Substitutions in an antibody Fv against a phage Dps protein

Our target is the Dps DNA-binding ferritin-like protein of an uncultured Caudovirales phage.

Target sequence: MVTFTASIEQKADPVMDYVICLLNSVTTAHILHLSSRSYSQHKALEAFYTEIGDHVDDFVEAFQGKYGLLTKYPATADLFAEQDPIAYLEYLKTEVTTLRRADGFPQDSELQNITDEIMQLIDSTLYKLKFLA

Starting Fv, numbered sequentially along each chain: VH: DVQLQESGPSLVKPSQTLSLTCSVTGDSSSIIRLSWIRKFPGNRLEYMGYVKRSGDPYYNPSLKSRISITRDTSKNQYYLDLNSVTTEDTATYYCANYFLDYWGQGTLVTVSA VL: DIVLTQSPATLSVTPGNSVSLSCRASQSVVSRLHWYQQKSHESPRLLIKFASRRVSGIPSRFSGSGSGTDFTLSINSVETEDFGMYFCQQRESKPFTFGGGTKLEIK

Predicted starting complex, target first:
Amino acid sequence: MVTFTASIEQKADPVMDYVICLLNSVTTAHILHLSSRSYSQHKALEAFYTEIGDHVDDFVEAFQGKYGLLTKYPATADLFAEQDPIAYLEYLKTEVTTLRRADGFPQDSELQNITDEIMQLIDSTLYKLKFLA
Amino acid sequence: DVQLQESGPSLVKPSQTLSLTCSVTGDSSSIIRLSWIRKFPGNRLEYMGYVKRSGDPYYNPSLKSRISITRDTSKNQYYLDLNSVTTEDTATYYCANYFLDYWGQGTLVTVSA
Amino acid sequence: DIVLTQSPATLSVTPGNSVSLSCRASQSVVSRLHWYQQKSHESPRLLIKFASRRVSGIPSRFSGSGSGTDFTLSINSVETEDFGMYFCQQRESKPFTFGGGTKLEIK
Repeated sequence: MVTFTASIEQKADPVMDYVICLLNSVTTAHILHLSSRSYSQHKALEAFYTEIGDHVDDFVEAFQGKYGLLTKYPATADLFAEQDPIAYLEYLKTEVTTLRRADGFPQDSELQNITDEIMQLIDSTLYKLKFLA
Repeated sequence: DVQLQESGPSLVKPSQTLSLTCSVTGDSSSIIRLSWIRKFPGNRLEYMGYVKRSGDPYYNPSLKSRISITRDTSKNQYYLDLNSVTTEDTATYYCANYFLDYWGQGTLVTVSA
Repeated sequence: DIVLTQSPATLSVTPGNSVSLSCRASQSVVSRLHWYQQKSHESPRLLIKFASRRVSGIPSRFSGSGSGTDFTLSINSVETEDFGMYFCQQRESKPFTFGGGTKLEIK
């Protein structure tokens, strides 16, 4: 029991979870873009997946420059099943908020600045999805 | 902390190439993209572009045919080349990190015959 | 390109009084709007990021507000060290663009 609890906490890798979550968002947002019935949402999701990949690259490259290579990426990707783009972006916002504060997540200013850019992109996209027709 | 310093000639003749260097000292790993910005006489600022540590650049479309931004990671140096300059390229040139919270001191380049 | 229009071009103020500087975008930049100060013979200094987030080390008399197209930088109780140029910048759409600046000067 103690070993299982300790293993879960010690084996949690918030950096890998963060990177995978955001890499998955590229494909998920692209799929939501392709299945959109709203032109304004179609354009907002396109802008999101076009920009988010650059930020993930920035983060991973900066992280690896300071801490070494991330390895053991999963061989497959489990895409988020949500069909509502607002619900998906809210989920993504919650994940980023949680993971950036987790024990083991780096607090280097440049990595947190990149995460600020990611958070603002999520918020900008949510604004467009919720309030623009 | 990171420190940025521009260097290069202060006078360039029309039709020549303006070439500047940005030297990075201190925590160079905090520079994920290096930006070049210029300030014209009359206080107009223009974002010229950036280069990632990977070497991938972005250029302001207004300059795309004339500009090159490169780097040498072994020297922690970044370079700006602006081809075919005219007197309208007279400005103070700055390098800065991508977030623009660290700036060099700026270097005035005058383009004059 | 997104055009940022700053007003007024020049603002004269007696130290101790409060001022507001305006930045208007030609299209929505949501909250990806940043404020810079530049004093004579100095490099620009980032004051406010994302419309309202004061950067560490910036005095609390500086504050930012707004979203979409209309943004304000407020300086409560202006001090003599605050005189200089103020610029806004948007980073919602490339190319990133700056406003024309507001000069804050002693009255």

Every structure and binding outcome here is a computational estimate, and none has been measured.

1. We begin with VH Asp101Ile, in CDR-H3, where the aspartate just grazes target Asn113. When you put this substitution in, predicted affinity falls far below that of the reference, our best design so far and for now the starting Fv. The mutant has no reliable pose, and so faint a contact doesn't explain the loss.

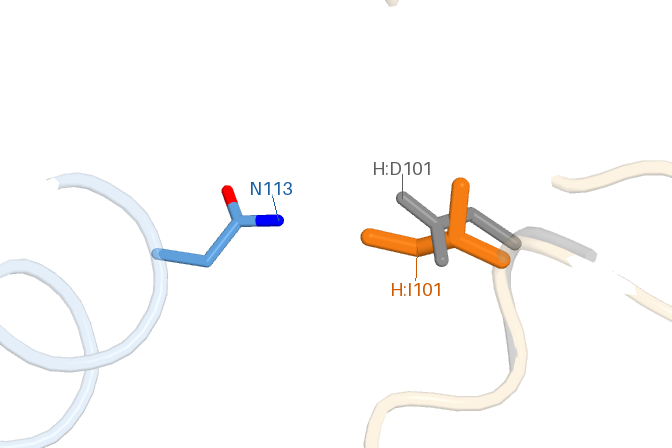
VH Asp101Ile laid onto the reference pose beside target Asn113, with the old side chain gray, the new one orange and the target blue. These views use one predicted model apiece and draw its polar contacts as dashes; the description keeps to bonds found in a majority of the models.

2. VL Arg32, in CDR-L1, forms a salt bridge with target Glu51 and rests against Gln120. So here's the deal with Arg32Tyr: it is predicted to bind far worse, and we keep arginine. The mutant can't be placed with confidence. Tyrosine offers bulk but no positive charge, which this acidic patch probably needs.

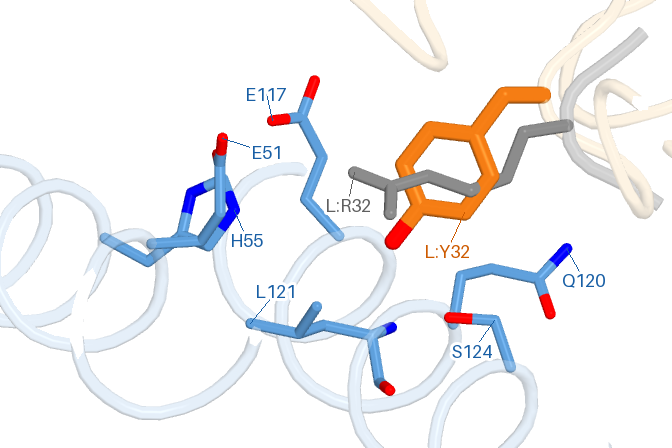
VL Arg32Tyr among target Glu51, His55, Glu117, Gln120, Leu121 and Ser124.

3. VH Asp101Asn returns to the aspartate that brushes target Asn113. As a mutant of the reference, it is a much weaker binder in the prediction, with no dependable pose. Asparagine keeps roughly the shape but, like isoleucine, lacks the charge. Perhaps the carboxylate helps organize CDR-H3, though the contacts can't tell us.

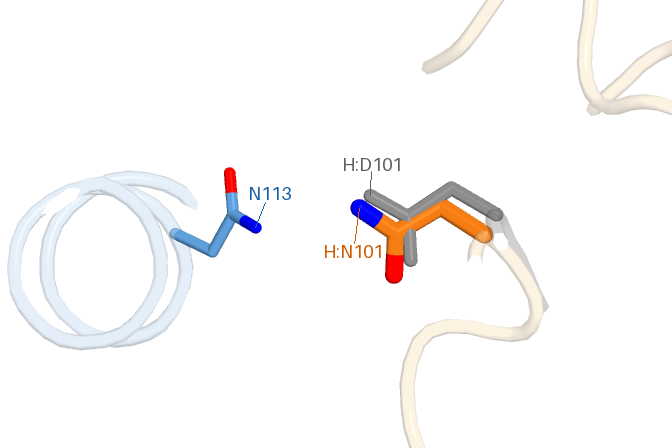
VH Asp101Asn beside target Asn113.

4. VL Val55Leu enlarges a CDR-L2 residue that has no lasting contact with the target. By the calculation, the substitution appears neutral, and the reference stands. Leucine doesn't engage the target either, so its extra carbon presumably has little to contribute.

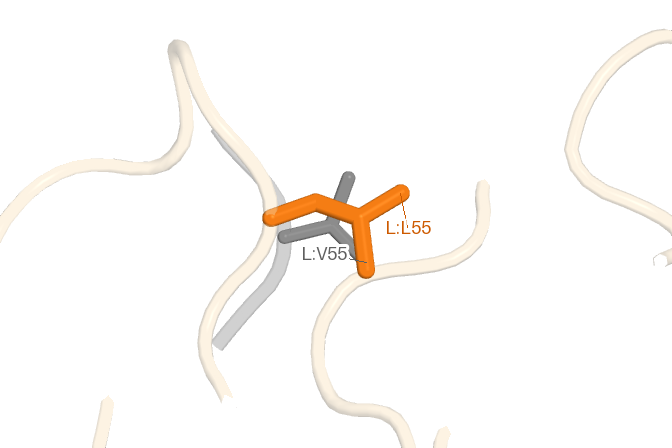
VL Val55Leu, with no target residue near enough to draw.

5. VL Phe50Ala removes a CDR-L2 ring that lies against target Asp116, Glu117 and Gln120. With this substitution on the binder, computed affinity roughly matches the reference, which we keep. Alanine touches only Gln120, suggesting that the ring's broader packing adds little overall.

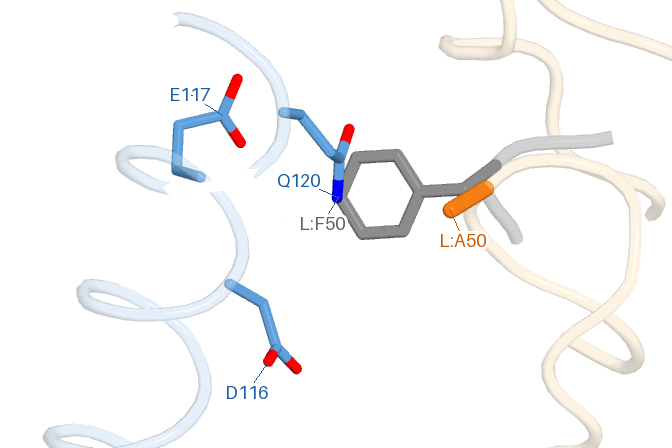
VL Phe50Ala with target Asp116, Glu117 and Gln120.

6. VL Phe50Trp puts a larger ring where phenylalanine meets that same stretch of target helix. Predicted binding strength seems level with the reference, so we don't carry it forward. Tryptophan covers the same residues, and VL Arg91 gains a salt bridge with target Glu117. There appears to be room here, but an added contact need not mean a gain.

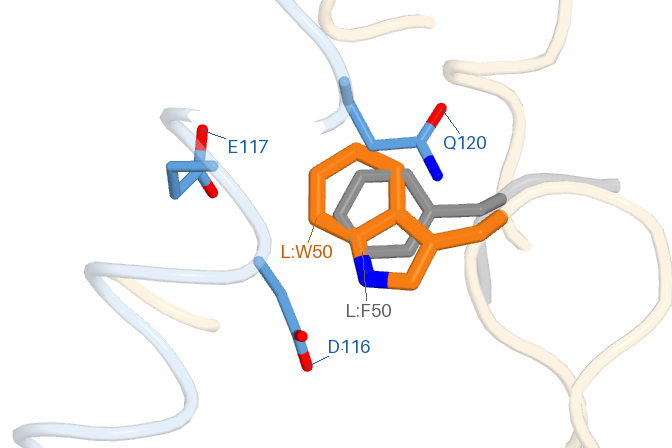
VL Phe50Trp with target Asp116, Glu117 and Gln120.

7. VH Asp56, in CDR-H2, has no consistent partner on the target. When you put Asp56Ser into the binder, predicted affinity holds, and the reference is unchanged. Serine finds no partner either, so this charge probably sits too far away to matter.

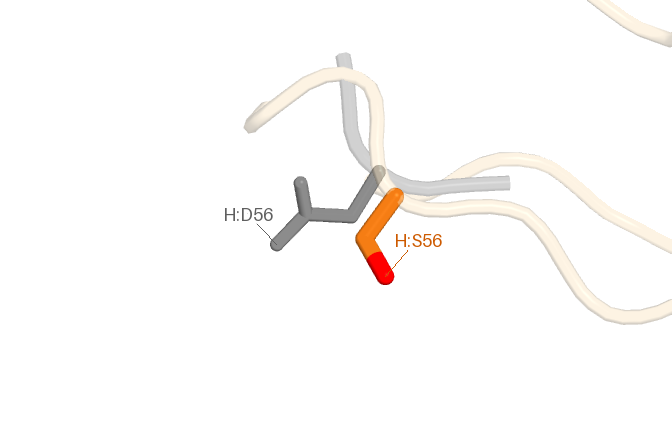
VH Asp56Ser, with no target residue in drawing range.

8. VL Val30, in CDR-L1, nestles against target Ser124 and Tyr127. Here's the deal with Val30Ser: it is modelled as binding far worse, so valine stays. No convincing pose emerges. A small polar serine is likely a poor replacement for branched hydrocarbon beside the target's aromatic ring.

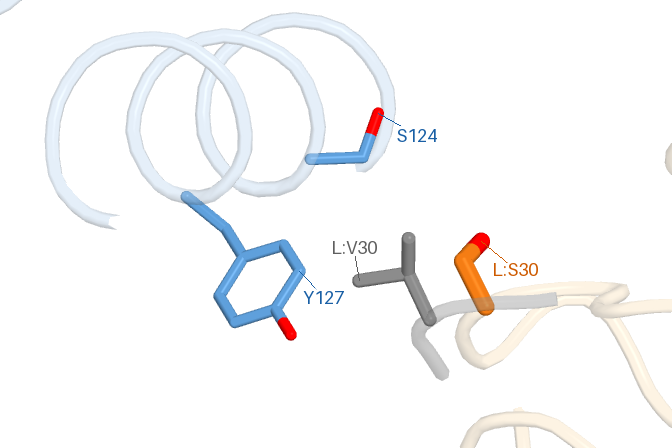
VL Val30Ser with target Ser124 and Tyr127.

9. VL Glu92, in CDR-L3, hydrogen-bonds to target Ser124 and forms a salt bridge with Lys128. Against the reference, Glu92Gly is a far weaker predicted binder, and we drop it. Its placement is uncertain. Glycine has no side chain for either interaction, and it may also loosen the loop.

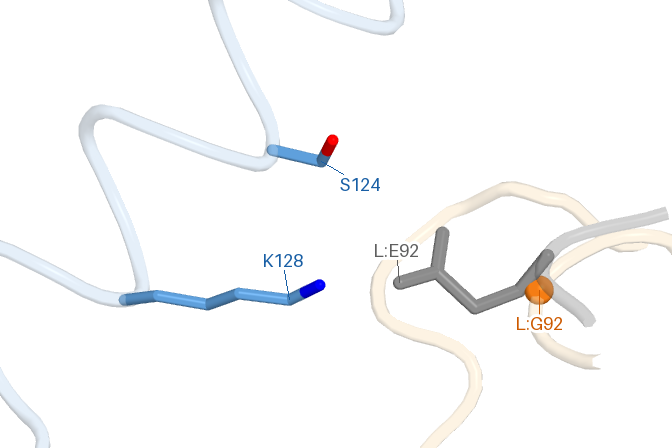
VL Glu92Gly with target Ser124 and Lys128.

10. VL Phe50Tyr adds a hydroxyl to the ring resting on target Asp116, Glu117 and Gln120. In the prediction it appears neutral, so phenylalanine remains. Tyrosine still leans on Asp116 and Gln120 and now hydrogen-bonds to Glu117. With alanine, tryptophan and tyrosine all faring alike, this position looks permissive.

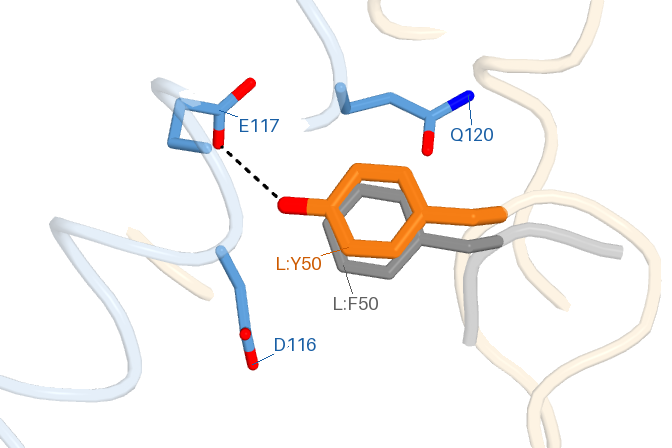
VL Phe50Tyr with target Asp116, Glu117 and Gln120.

11. VH Phe99, in CDR-H3, presses against target Asn113, Ile114 and Glu117. With Phe99Val on the binder, computed affinity drops steeply relative to the reference, and we keep the ring. The mutant yields no trustworthy pose. Valine is hydrophobic too, so the likely missing ingredient is phenylalanine's reach and broad face.

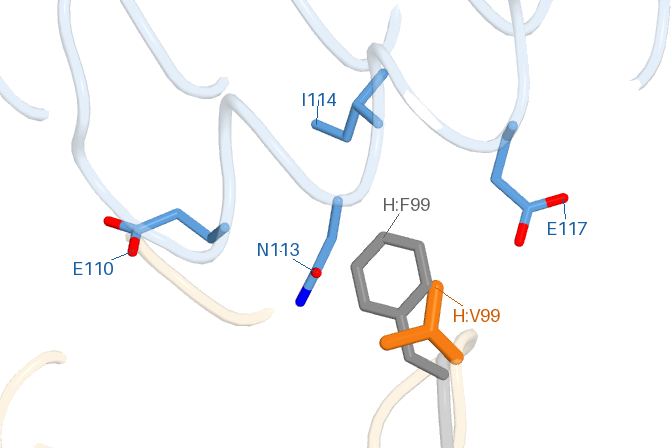
VH Phe99Val with target Glu110, Asn113, Ile114 and Glu117.

12. VH Ile32Val trims a CDR-H1 side chain that touches target Asp58 and Ile114. Predicted binding strength seems higher than for the reference, and this mutant takes over that role. Valine keeps the Asp58 contact and loses Ile114 in this model, while VH Asp101 gains a hydrogen bond to target Asn113. The smaller side chain may let the neighboring loops settle more comfortably.

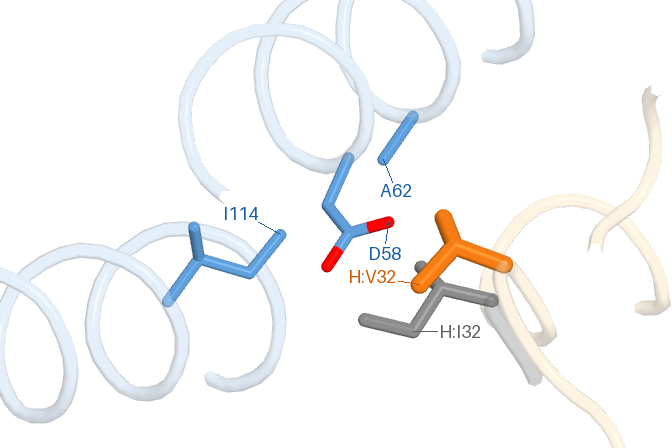
VH Ile32Val with target Asp58, Ala62 and Ile114.

13. VL Ser28, in CDR-L1, makes no persistent target contact. When you put Ser28Leu into the reference, now carrying VH Val32, predicted affinity rises, and we carry both forward. Leucine reaches target Tyr127, plausibly extending the nonpolar patch formed by VL Val30. Elsewhere, VL Ser31 gains a hydrogen bond to target Gln120, VL Arg32 regains its packing there, and VL Arg91 forms a salt bridge with target Glu117.

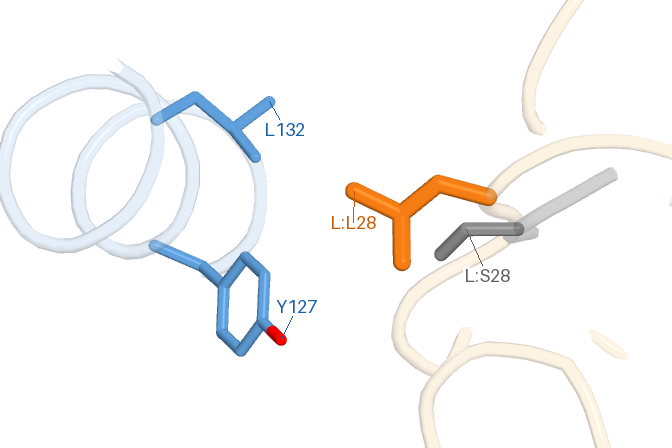
VL Ser28Leu with target Tyr127 and Leu132.

14. VL Glu92Phe replaces the glutamate that pairs with target Ser124 and Lys128. Here's the deal with this mutant: it is expected to bind far worse than the reference, and glutamate stays. No pose is well supported. Since both tiny glycine and bulky phenylalanine fare badly, the carboxylate is probably what counts.

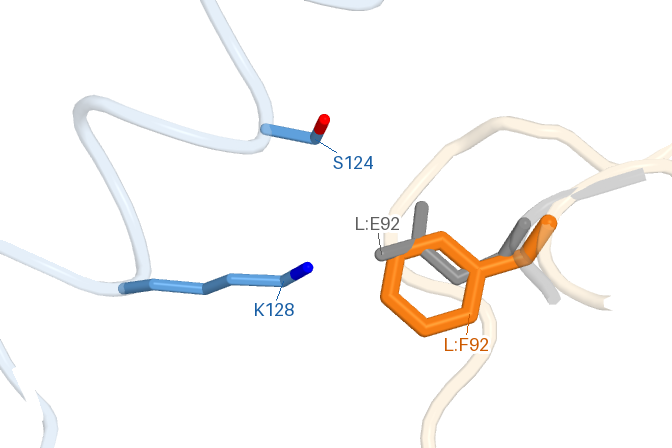
VL Glu92Phe with target Ser124 and Lys128.

The best design overall combines VH Ile32Val and VL Ser28Leu. It is predicted to bind far better than the starting Fv, with moderate confidence in the modelled interface.

Final sequence: VH: DVQLQESGPSLVKPSQTLSLTCSVTGDSSSIVRLSWIRKFPGNRLEYMGYVKRSGDPYYNPSLKSRISITRDTSKNQYYLDLNSVTTEDTATYYCANYFLDYWGQGTLVTVSA VL: DIVLTQSPATLSVTPGNSVSLSCRASQLVVSRLHWYQQKSHESPRLLIKFASRRVSGIPSRFSGSGSGTDFTLSINSVETEDFGMYFCQQRESKPFTFGGGTKLEIK

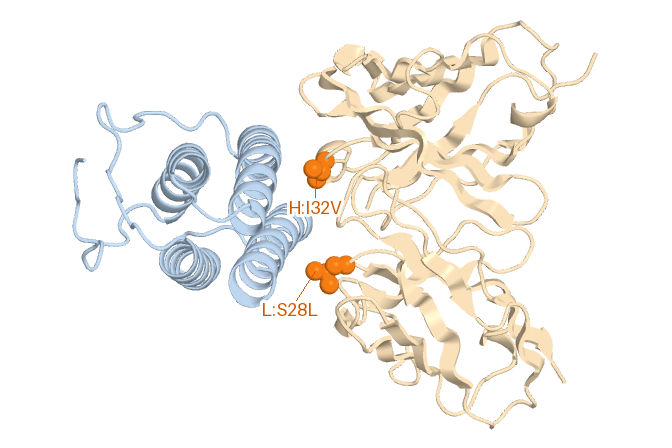
The whole final complex, target pale blue and binder pale orange, with VH Ile32Val and VL Ser28Leu as orange spheres.

So what does this target want? The predictions favor charges that complement its largely acidic helical face: arginine at VL 32 for target Glu51 and, where the surface turns basic, glutamate at VL 92 for target Lys128. They also favor aspartate at VH 101, for reasons the contacts leave unclear.

The final model has other salt bridges, untested by substitution. VH Arg33 pairs with target Asp58, VH Lys52 with target Asp54 and Asp57, and VH Asp27 with target Lys66. VL Lys49 and Arg53 share target Asp116, and VL Arg91 meets target Glu117.

For packing, the predictions favor phenylalanine at VH 99 against target Asn113, Ile114 and Glu117, valine over isoleucine at VH 32, and nonpolar VL Leu28 and Val30 around target Tyr127. VL 50, VL 55 and VH 56 tolerate the substitutions tried but offer no predicted gain. What the predictions warn against is removing the charge at VL 32, VL 92 or VH 101, shrinking VH 99, or making VL 30 small and polar.